# Side-chain requirements of a minibinder against an Arthrobacter DUF1036 protein

## The target and its site

The target is a DUF1036 domain-containing protein from Arthrobacter, possibly represented here by a single domain. Its site combines strand residues with neighbouring loops.

Target sequence: MEIRFRNNTASTASVAVMFYSPDGCAHDGQWGTRGWWVIGPGGTAHVLNTGNRYFCFYAETTDGTVWAGEFGPIYIYAGAFDSCLLIGSTAAIGKVGTRRVDTRGNDTIVNLNR

Starting sequence of the 78-residue minibinder: DLRIYRRFFDEVERFFTREEARNIVRQQRRENPDQFARESRRERVALLWRISRQLRRLLGGDPEFAAHAARIIRELEQ

Folding the sequences together gives this model.
Amino acid sequence: MEIRFRNNTASTASVAVMFYSPDGCAHDGQWGTRGWWVIGPGGTAHVLNTGNRYFCFYAETTDGTVWAGEFGPIYIYAGAFDSCLLIGSTAAIGKVGTRRVDTRGNDTIVNLNR
Amino acid sequence: DLRIYRRFFDEVERFFTREEARNIVRQQRRENPDQFARESRRERVALLWRISRQLRRLLGGDPEFAAHAARIIRELEQ
């Protein structure tokens, strides 16, 4: 399944994902974490391919809007990262909850609305 | 080109007097220069914005810091 994010806001959005990765993160929680996809106003990015019904995301805009939830939490960094749920470091800028998306087995577009 | 990156950190470090907080700022400065150099302008703006949010939180939400950091980041957008 292909996962895309559309930034329907007037500000630049940054997206991070938590995705099922039982082989890549076998010893570190079986979920991977990746950031950032930086998406301009009105833009769309292909963020993830997953065979799992669920994935999770965190997003923020440069004007301060946040999309978060109850899953994770995941460590995030100022720069790009590609890690696992249970791996953290002192370089992290924070630890954030993520929002779960049910793809229902379909290609999915997540709309980031004001 | 790291001119704006160095300017950002040189200027924002002046807001931090406690050594623990200064070490956090130094770590962010050390971690990100290669990515900043490779990325597009939009990505550079978002990276500095994420750093400034962390640093503002360390200063208890200081509005003077927030205004100063935003001014430097806005120059990068132009």
């Amino acid at each position: 399944m292909e996962i895309r994010f559309r930034n329907n806001t007037a500000s630049t959005a940054s997206v991070a994902v938590m995705f099922y990765s039982p082989d890549g993160c076998a010893h570190d929680g079986q979920w991977g974490t990746r950031g950032w996809w930086v998406i301009g106003p009105g833009g769309t990015a292909h963020v993830l391919n997953t065979g799992n019904r669920y994935f999770c995301f965190y997003a923020e805009t440069t004007d301060g809007t946040v999309w978060a939830g109850e899953f994770g939490p995941i460590y995030i960094y100022a720069g790009a990262f590609d890690s696992c749920l249970l791996i953290g470091s002192t370089a992290a800028i924070g630890k954030v909850g993520t929002r779960r998306v049910d793809t229902r087995g379909n290609d999915t577009i997540v709309n980031l609305n004001r | 080109d790291l001119r704006i990156y160095r300017r950002f950190f040189d200027e924002v470090e002046r807001f931090f007097t406690r050594e623990e907080a200064r070490n956090i700022v130094r770590q962010q400065r050390r971690e990100n220069p290669d990515q900043f150099a490779r990325e597009s302008r939009r990505e550079r703006v978002a990276l500095l914005w994420r750093i400034s949010r962390q640093l503002r939180r360390l200063l208890g939400g200081d509005p003077e810091f927030a205004a100063h950091a935003a001014r430097i980041i806005r120059e990068l957008e132009q």

Binder helix 2 meets the target loops at Gly79–Ala80 and Thr90–Ala91, while helix 3 runs from target Thr12 and Val38 towards Glu60 and Ile93. All structures and changes in binding are predicted, and none is measured. Each round mutates the binder and compares the variant with the parent sequence, the best design up to that point.

## Helix 3 beside Val38, Thr62 and Ala78

Round 1 introduces p.Glu43Trp, and the predicted interaction suffers greatly. Binder Glu43 rests against target Val38, whereas the variant yields no reliable complex. A rigid indole may be too bulky here, or the lost charge may matter. The parent sequence is retained.

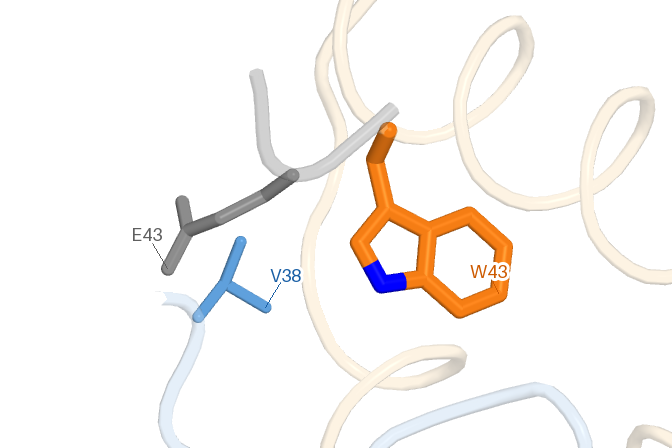
p.Glu43Trp beside target Val38, with the variant overlaid on the earlier pose (old side chain gray, new orange, target residues blue). These views use one predicted model apiece and draw its polar contacts as dashes; the discussion ignores those that don't recur across predictions.

Carrying p.Leu47Met + p.Trp49Tyr, the binder of round 2 is expected to attach less firmly. Met47 settles against target Ala78 and Gly79, which leucine only grazes, and Tyr49 still lies on target Thr62. Binder Arg50 gains a salt bridge to target Glu60, but binder Gln27 loses its hold on target Thr90 and Ala91. The pair is discarded.

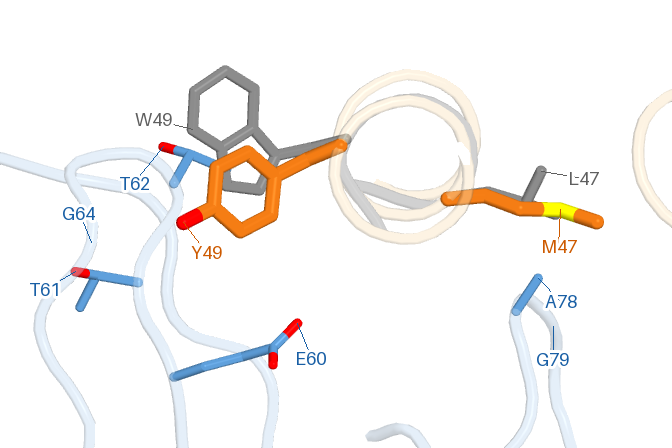
p.Leu47Met + p.Trp49Tyr with target Glu60, Thr62, Ala78 and Gly79.

With p.Leu47Met alone, in round 3, the modelled binder appears to bind more tightly. The flexible, unbranched methionine packs against target Ala78, plausibly reaching a surface that leucine cannot, although binder Gln27 slips off target Ala91. The mutation enters the parent sequence. By comparison, the previous setback points to Tyr49, whose smaller ring may cover Thr62 less well than tryptophan.

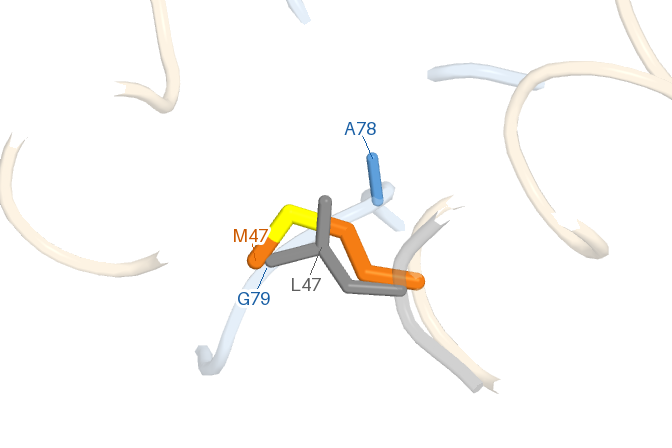
p.Leu47Met beside target Ala78 and Gly79.

## Helix 2 and the Thr90–Ala91 loop

In terms of predicted binding, p.Glu31Gln in round 4 is a step backward. Both side chains touch target Ala91, and binder Arg50 loses its packing on target Ile93. Since the size hardly changes, the negative charge may be useful, though no salt bridge accounts for it. Glu31 stays.

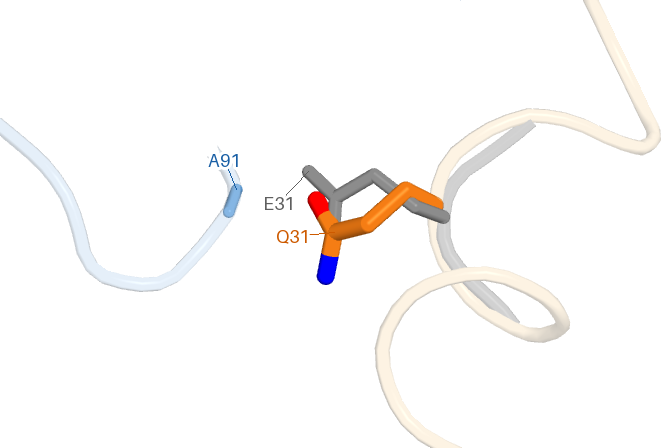
p.Glu31Gln beside target Ala91.

Round 5 compares p.Gln27Arg with the parent sequence, and its computed binding is judged far worse. Binder Gln27 packs against target Thr90 and hydrogen-bonds to it; arginine keeps the packing but bonds to the backbone instead. Binder Arg53 gains contacts with target Glu60 and Thr61, while Arg50 and Arg57 release target Ile93. The longer, charged side chain may shift the whole binder, and it is not adopted.

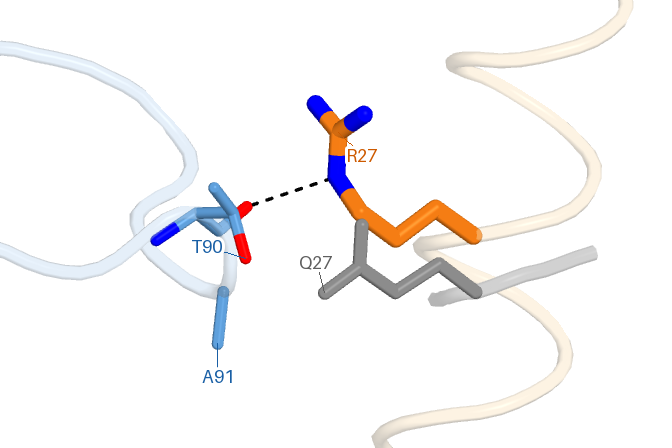
p.Gln27Arg beside target Thr90 and Ala91.

## Across the two contacting helices

In round 6, p.Val12Ile + p.Arg42Gln + p.Gln54Ala seems to help predicted binding. Binder position 12, in helix 1, makes no lasting target contact before or after. Gln42 keeps arginine's packing on target Thr12 and Val38 but not on Gly40, and Ala54 still touches target Ile93. Binder Arg53 gains a hydrogen bond to the target Thr61 backbone, while Arg50 leaves Ile93. Shorter side chains may let helix 3 sit closer, but no single mutation can be credited. All three are carried forward.

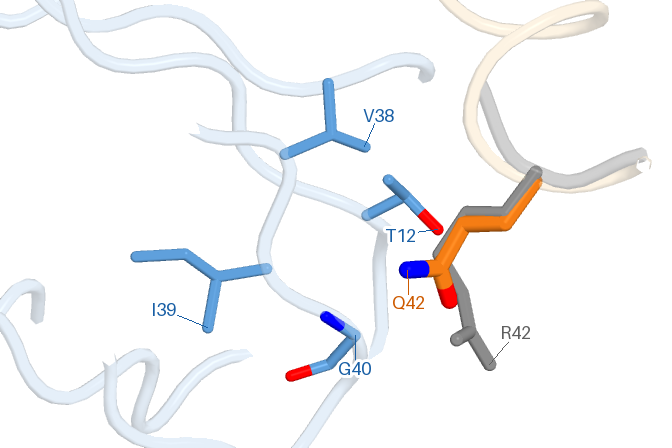
p.Arg42Gln with target Thr12, Val38, Ile39 and Gly40.

Round 7 brings p.Glu43Ile + p.Ala46Gly + p.Arg53Phe, and the modelled interaction suffers severely. No credible pose remains. In the parent sequence, Glu43 and Ala46 pack on target Val38, and Arg53 pairs with target Glu60. Glycine removes a methyl group and tends to loosen helices, and phenylalanine cannot form a salt bridge, so several causes are plausible. None of the mutations is kept.

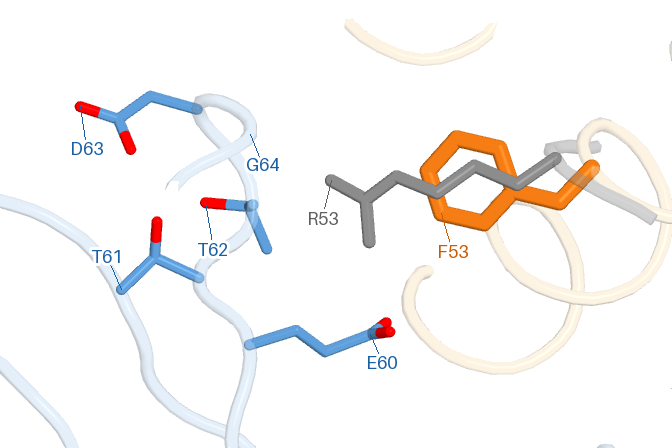
p.Arg53Phe near target Glu60, Thr61 and Thr62, with the variant overlaid on the earlier pose.

Round 8 returns to p.Glu31Gln, and the updated binder carrying it is predicted to attach less firmly. Packing on target Ala91 persists and no other contact changes, so the contacts offer no explanation. The repeated result supports keeping Glu31.

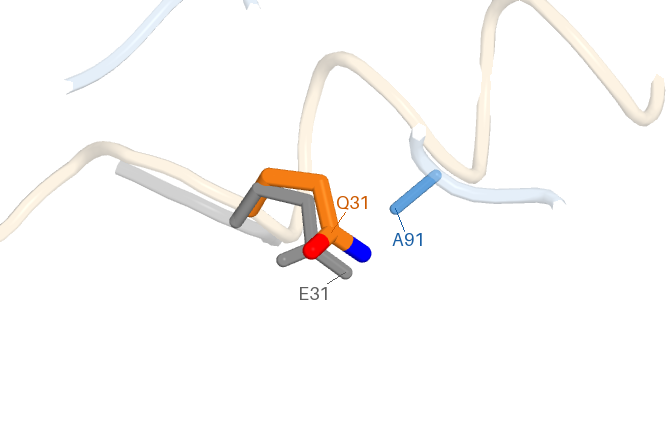
p.Glu31Gln and target Ala91.

With p.Gln27Ser + p.Gln35Leu + p.Ala54Gly, in round 9, the binder is expected to bind far less tightly. Its position becomes uncertain. Serine may be too short to reach target Thr90, leucine lacks the amide with which Gln35 can hydrogen-bond to the target Ala80 backbone, and glycine removes the methyl facing target Ile93. These effects cannot be separated, and the parent sequence stands.

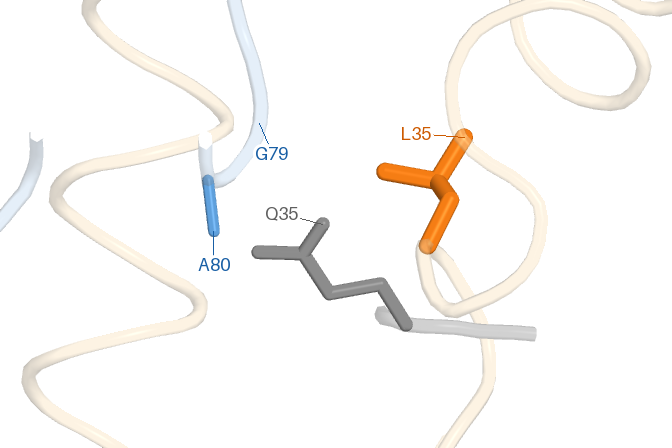
p.Gln35Leu beside target Gly79 and Ala80.

For predicted binding, p.Ile51Leu + p.Ser52Ala in round 10 is an improvement. Leu51 packs on target Ala78 as isoleucine does, position 52 remains without a stable target contact, and binder Arg53 now packs against target Thr62. Both new residues favor helices more than those they replace, so a steadier helix 3 may be responsible. The pair joins the parent sequence.

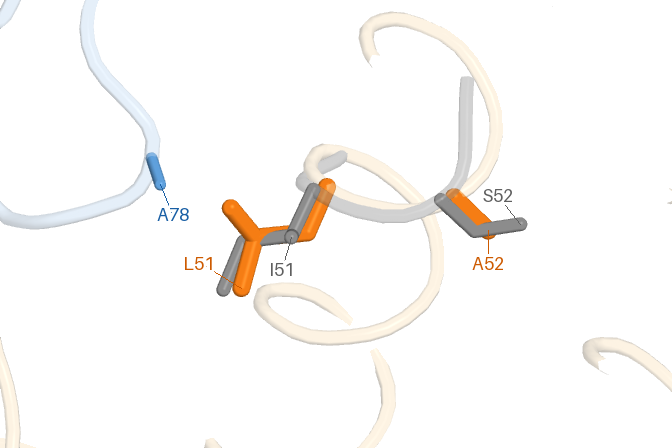
p.Ile51Leu + p.Ser52Ala with target Ala78.

Round 11 assesses p.Gln28Glu + p.Glu43Leu + p.Leu51Glu, whose computed binding is much worse. No dependable complex emerges. Glutamate cannot donate the hydrogen bond that Gln28 presumably gives the target Ala91 backbone, and at position 51 it would press a charge against nonpolar target Ala78. Leu43 is another hydrophobic replacement beside target Val38, though its share is unknown. The variant is dropped.

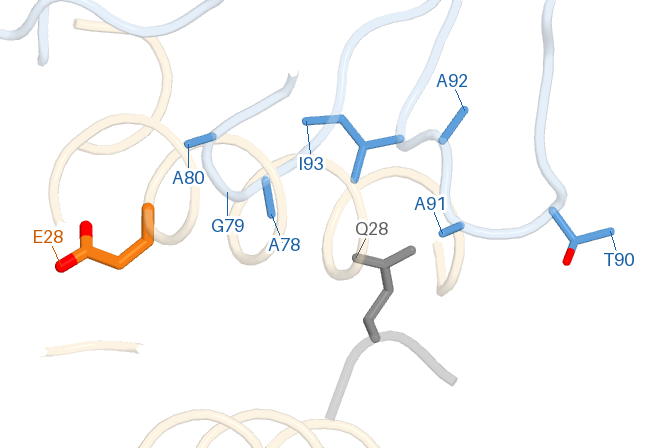
p.Gln28Glu near target Thr90, Ala91, Ala92 and Ile93, with the variant overlaid on the earlier pose.

## The polar contacts of helix 3 and the periphery

In round 12, p.Arg53Lys seems to hurt predicted binding. Lysine preserves the salt bridge with target Glu60 but loses arginine's hydrogen bonds to the Thr61 and Thr62 backbone, along with its packing on Thr62. Charge alone is apparently insufficient, probably because the broad guanidinium group can serve several acceptors at once. Arg53 is retained.

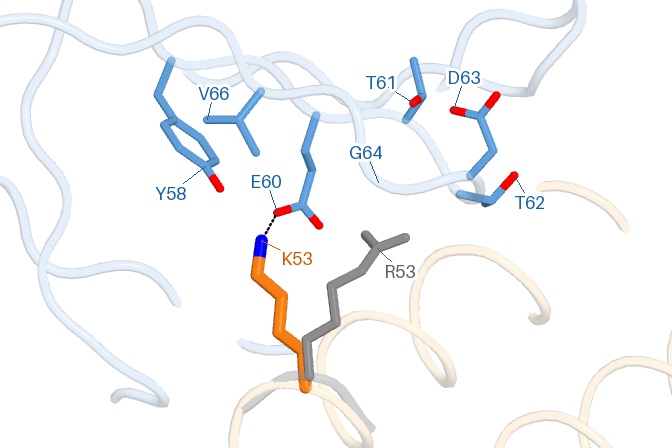
p.Arg53Lys with target Glu60, Thr61 and Thr62.

Round 13 makes p.Arg18Thr + p.Arg41Lys, and the predicted interaction is essentially unaffected. Binder position 18 lies in a loop and position 41 in helix 3, and neither consistently touches the target with either side chain, which probably explains the tolerance. The parent sequence is unchanged.

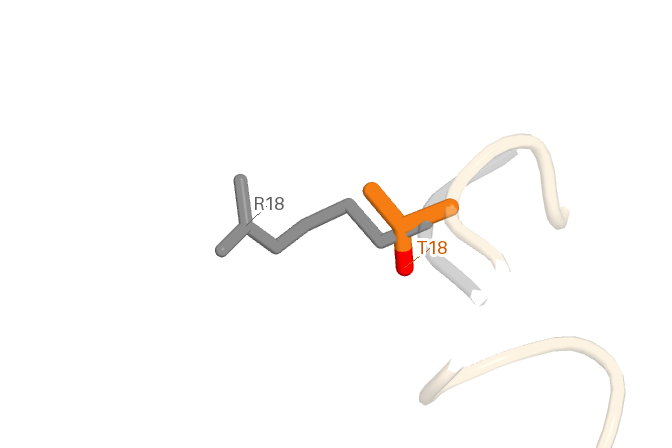
p.Arg18Thr, with no target residue near enough to be drawn.

Carrying p.Arg50His, the binder of round 14 is expected to attach far less firmly. Arg50 hydrogen-bonds to target Ser14 and the Ala78 backbone while lying against Trp36; with histidine, no convincing pose is found. The shorter, mostly neutral ring probably cannot span these partners, and Arg50 stays.

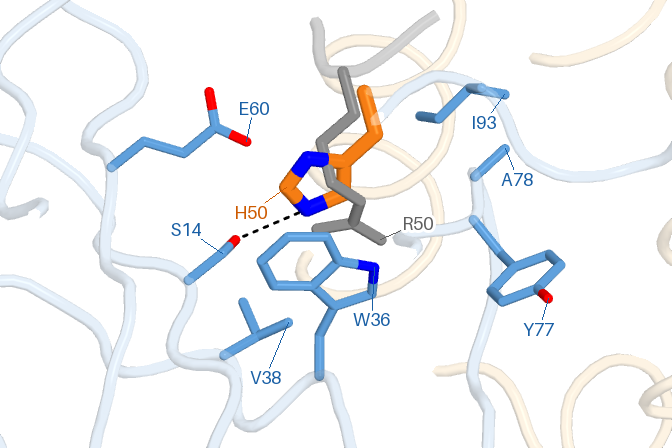
p.Arg50His among target Ser14, Trp36, Tyr77 and Ala78.

## Around Ile93 and the adjoining loop

With p.Ala54Ile, in round 15, the modelled binder appears to bind much less tightly. Isoleucine still touches target Ile93, and binder Arg50 gains packing on target Glu60. However, binder Arg53 loses its contacts with target Thr62, and Arg57 its hydrogen bond to the Ile93 backbone. The branched side chain may prop the helix away from the target, and it is rejected.

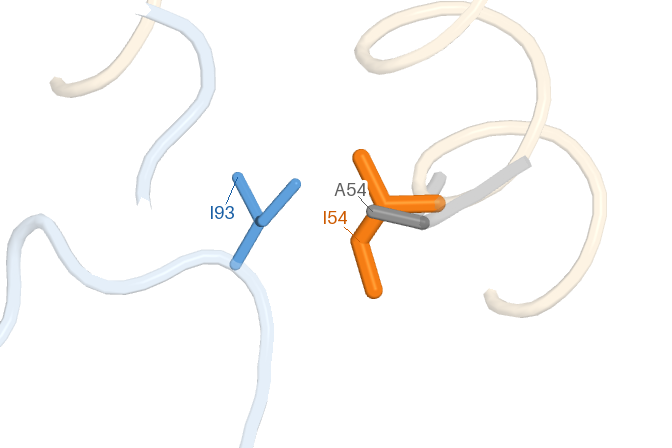
p.Ala54Ile against target Ile93.

Round 16 tests p.Ala54Ser, which is a large step backward in predicted binding. The methyl contact with target Ile93 gives way to a complex that cannot be placed reliably. Size alone cannot explain this, as serine is small and the larger glutamine is accommodated in the starting design. Poorer helix formation or an unpaired hydroxyl may be the cause. Ala54 remains.

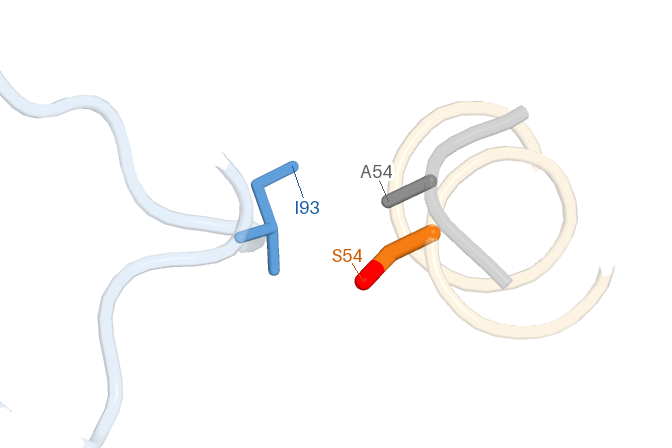
p.Ala54Ser against target Ile93.

In round 17, p.Ile24Ala + p.Gln28Leu is judged far worse in computed binding. Position 24 has no lasting target contact either way, but Leu28 loses glutamine's hydrogen bond to the target Ala91 backbone and only brushes Ile93. Binder Gln27 leaves target Thr90 and Gln35 stops packing on Gly79, although Met47 gains Gly79 and Arg50 pairs with Glu60. Helix 2 may lose a polar anchor, internal support from Ile24, or both. The pair is not kept.

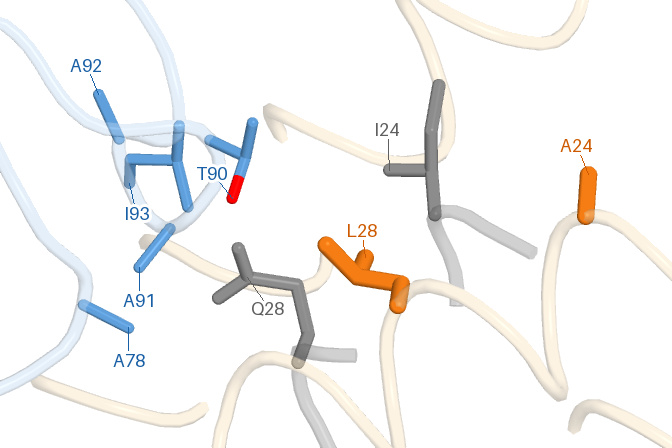
p.Ile24Ala + p.Gln28Leu near target Thr90, Ala91 and Ile93.

## The resulting interface

The best design is that of round 10, which carries p.Val12Ile + p.Arg42Gln + p.Leu47Met + p.Ile51Leu + p.Ser52Ala + p.Gln54Ala. Its interface is modelled with confidence, and its predicted binding far exceeds that of the starting design.

Final sequence: DLRIYRRFFDEIERFFTREEARNIVRQQRRENPDQFARESRQERVAMLWRLARALRRLLGGDPEFAAHAARIIRELEQ

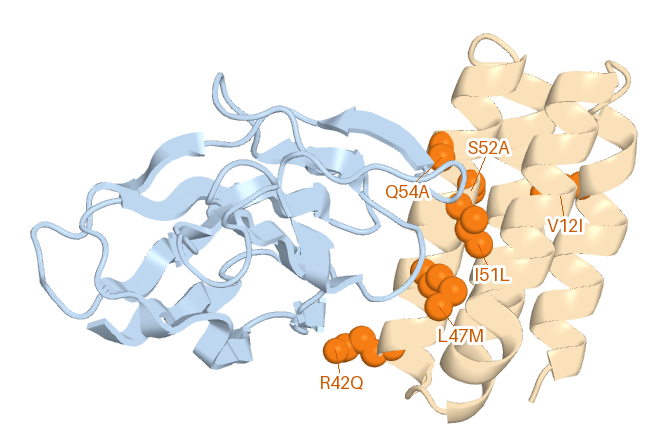
The whole final complex, with the target pale blue, the binder pale orange and side chains that differ from the start as orange spheres.

On binder helix 3, the predictions favor arginine at 50, spanning target Ser14, Trp36 and Ala78, and at 53, engaging Glu60 and the adjacent backbone. Methionine at 47 suits target Ala78, tryptophan at 49 suits Thr62, and alanine at 54 suits Ile93, whose backbone also binds Arg57. Glu43 is worth preserving beside target Val38. Gln42 and Leu51 fit, though each is supported only in combination.

On helix 2, the predictions favor Gln27 at target Thr90 and Glu31 at Ala91, with less direct evidence for the backbone hydrogen bonds of Gln28 and Gln35. They disfavor shortening Arg50 or Arg53, placing arginine at 27, isoleucine or serine at 54, and tryptophan, or possibly any large hydrophobic residue, at 43.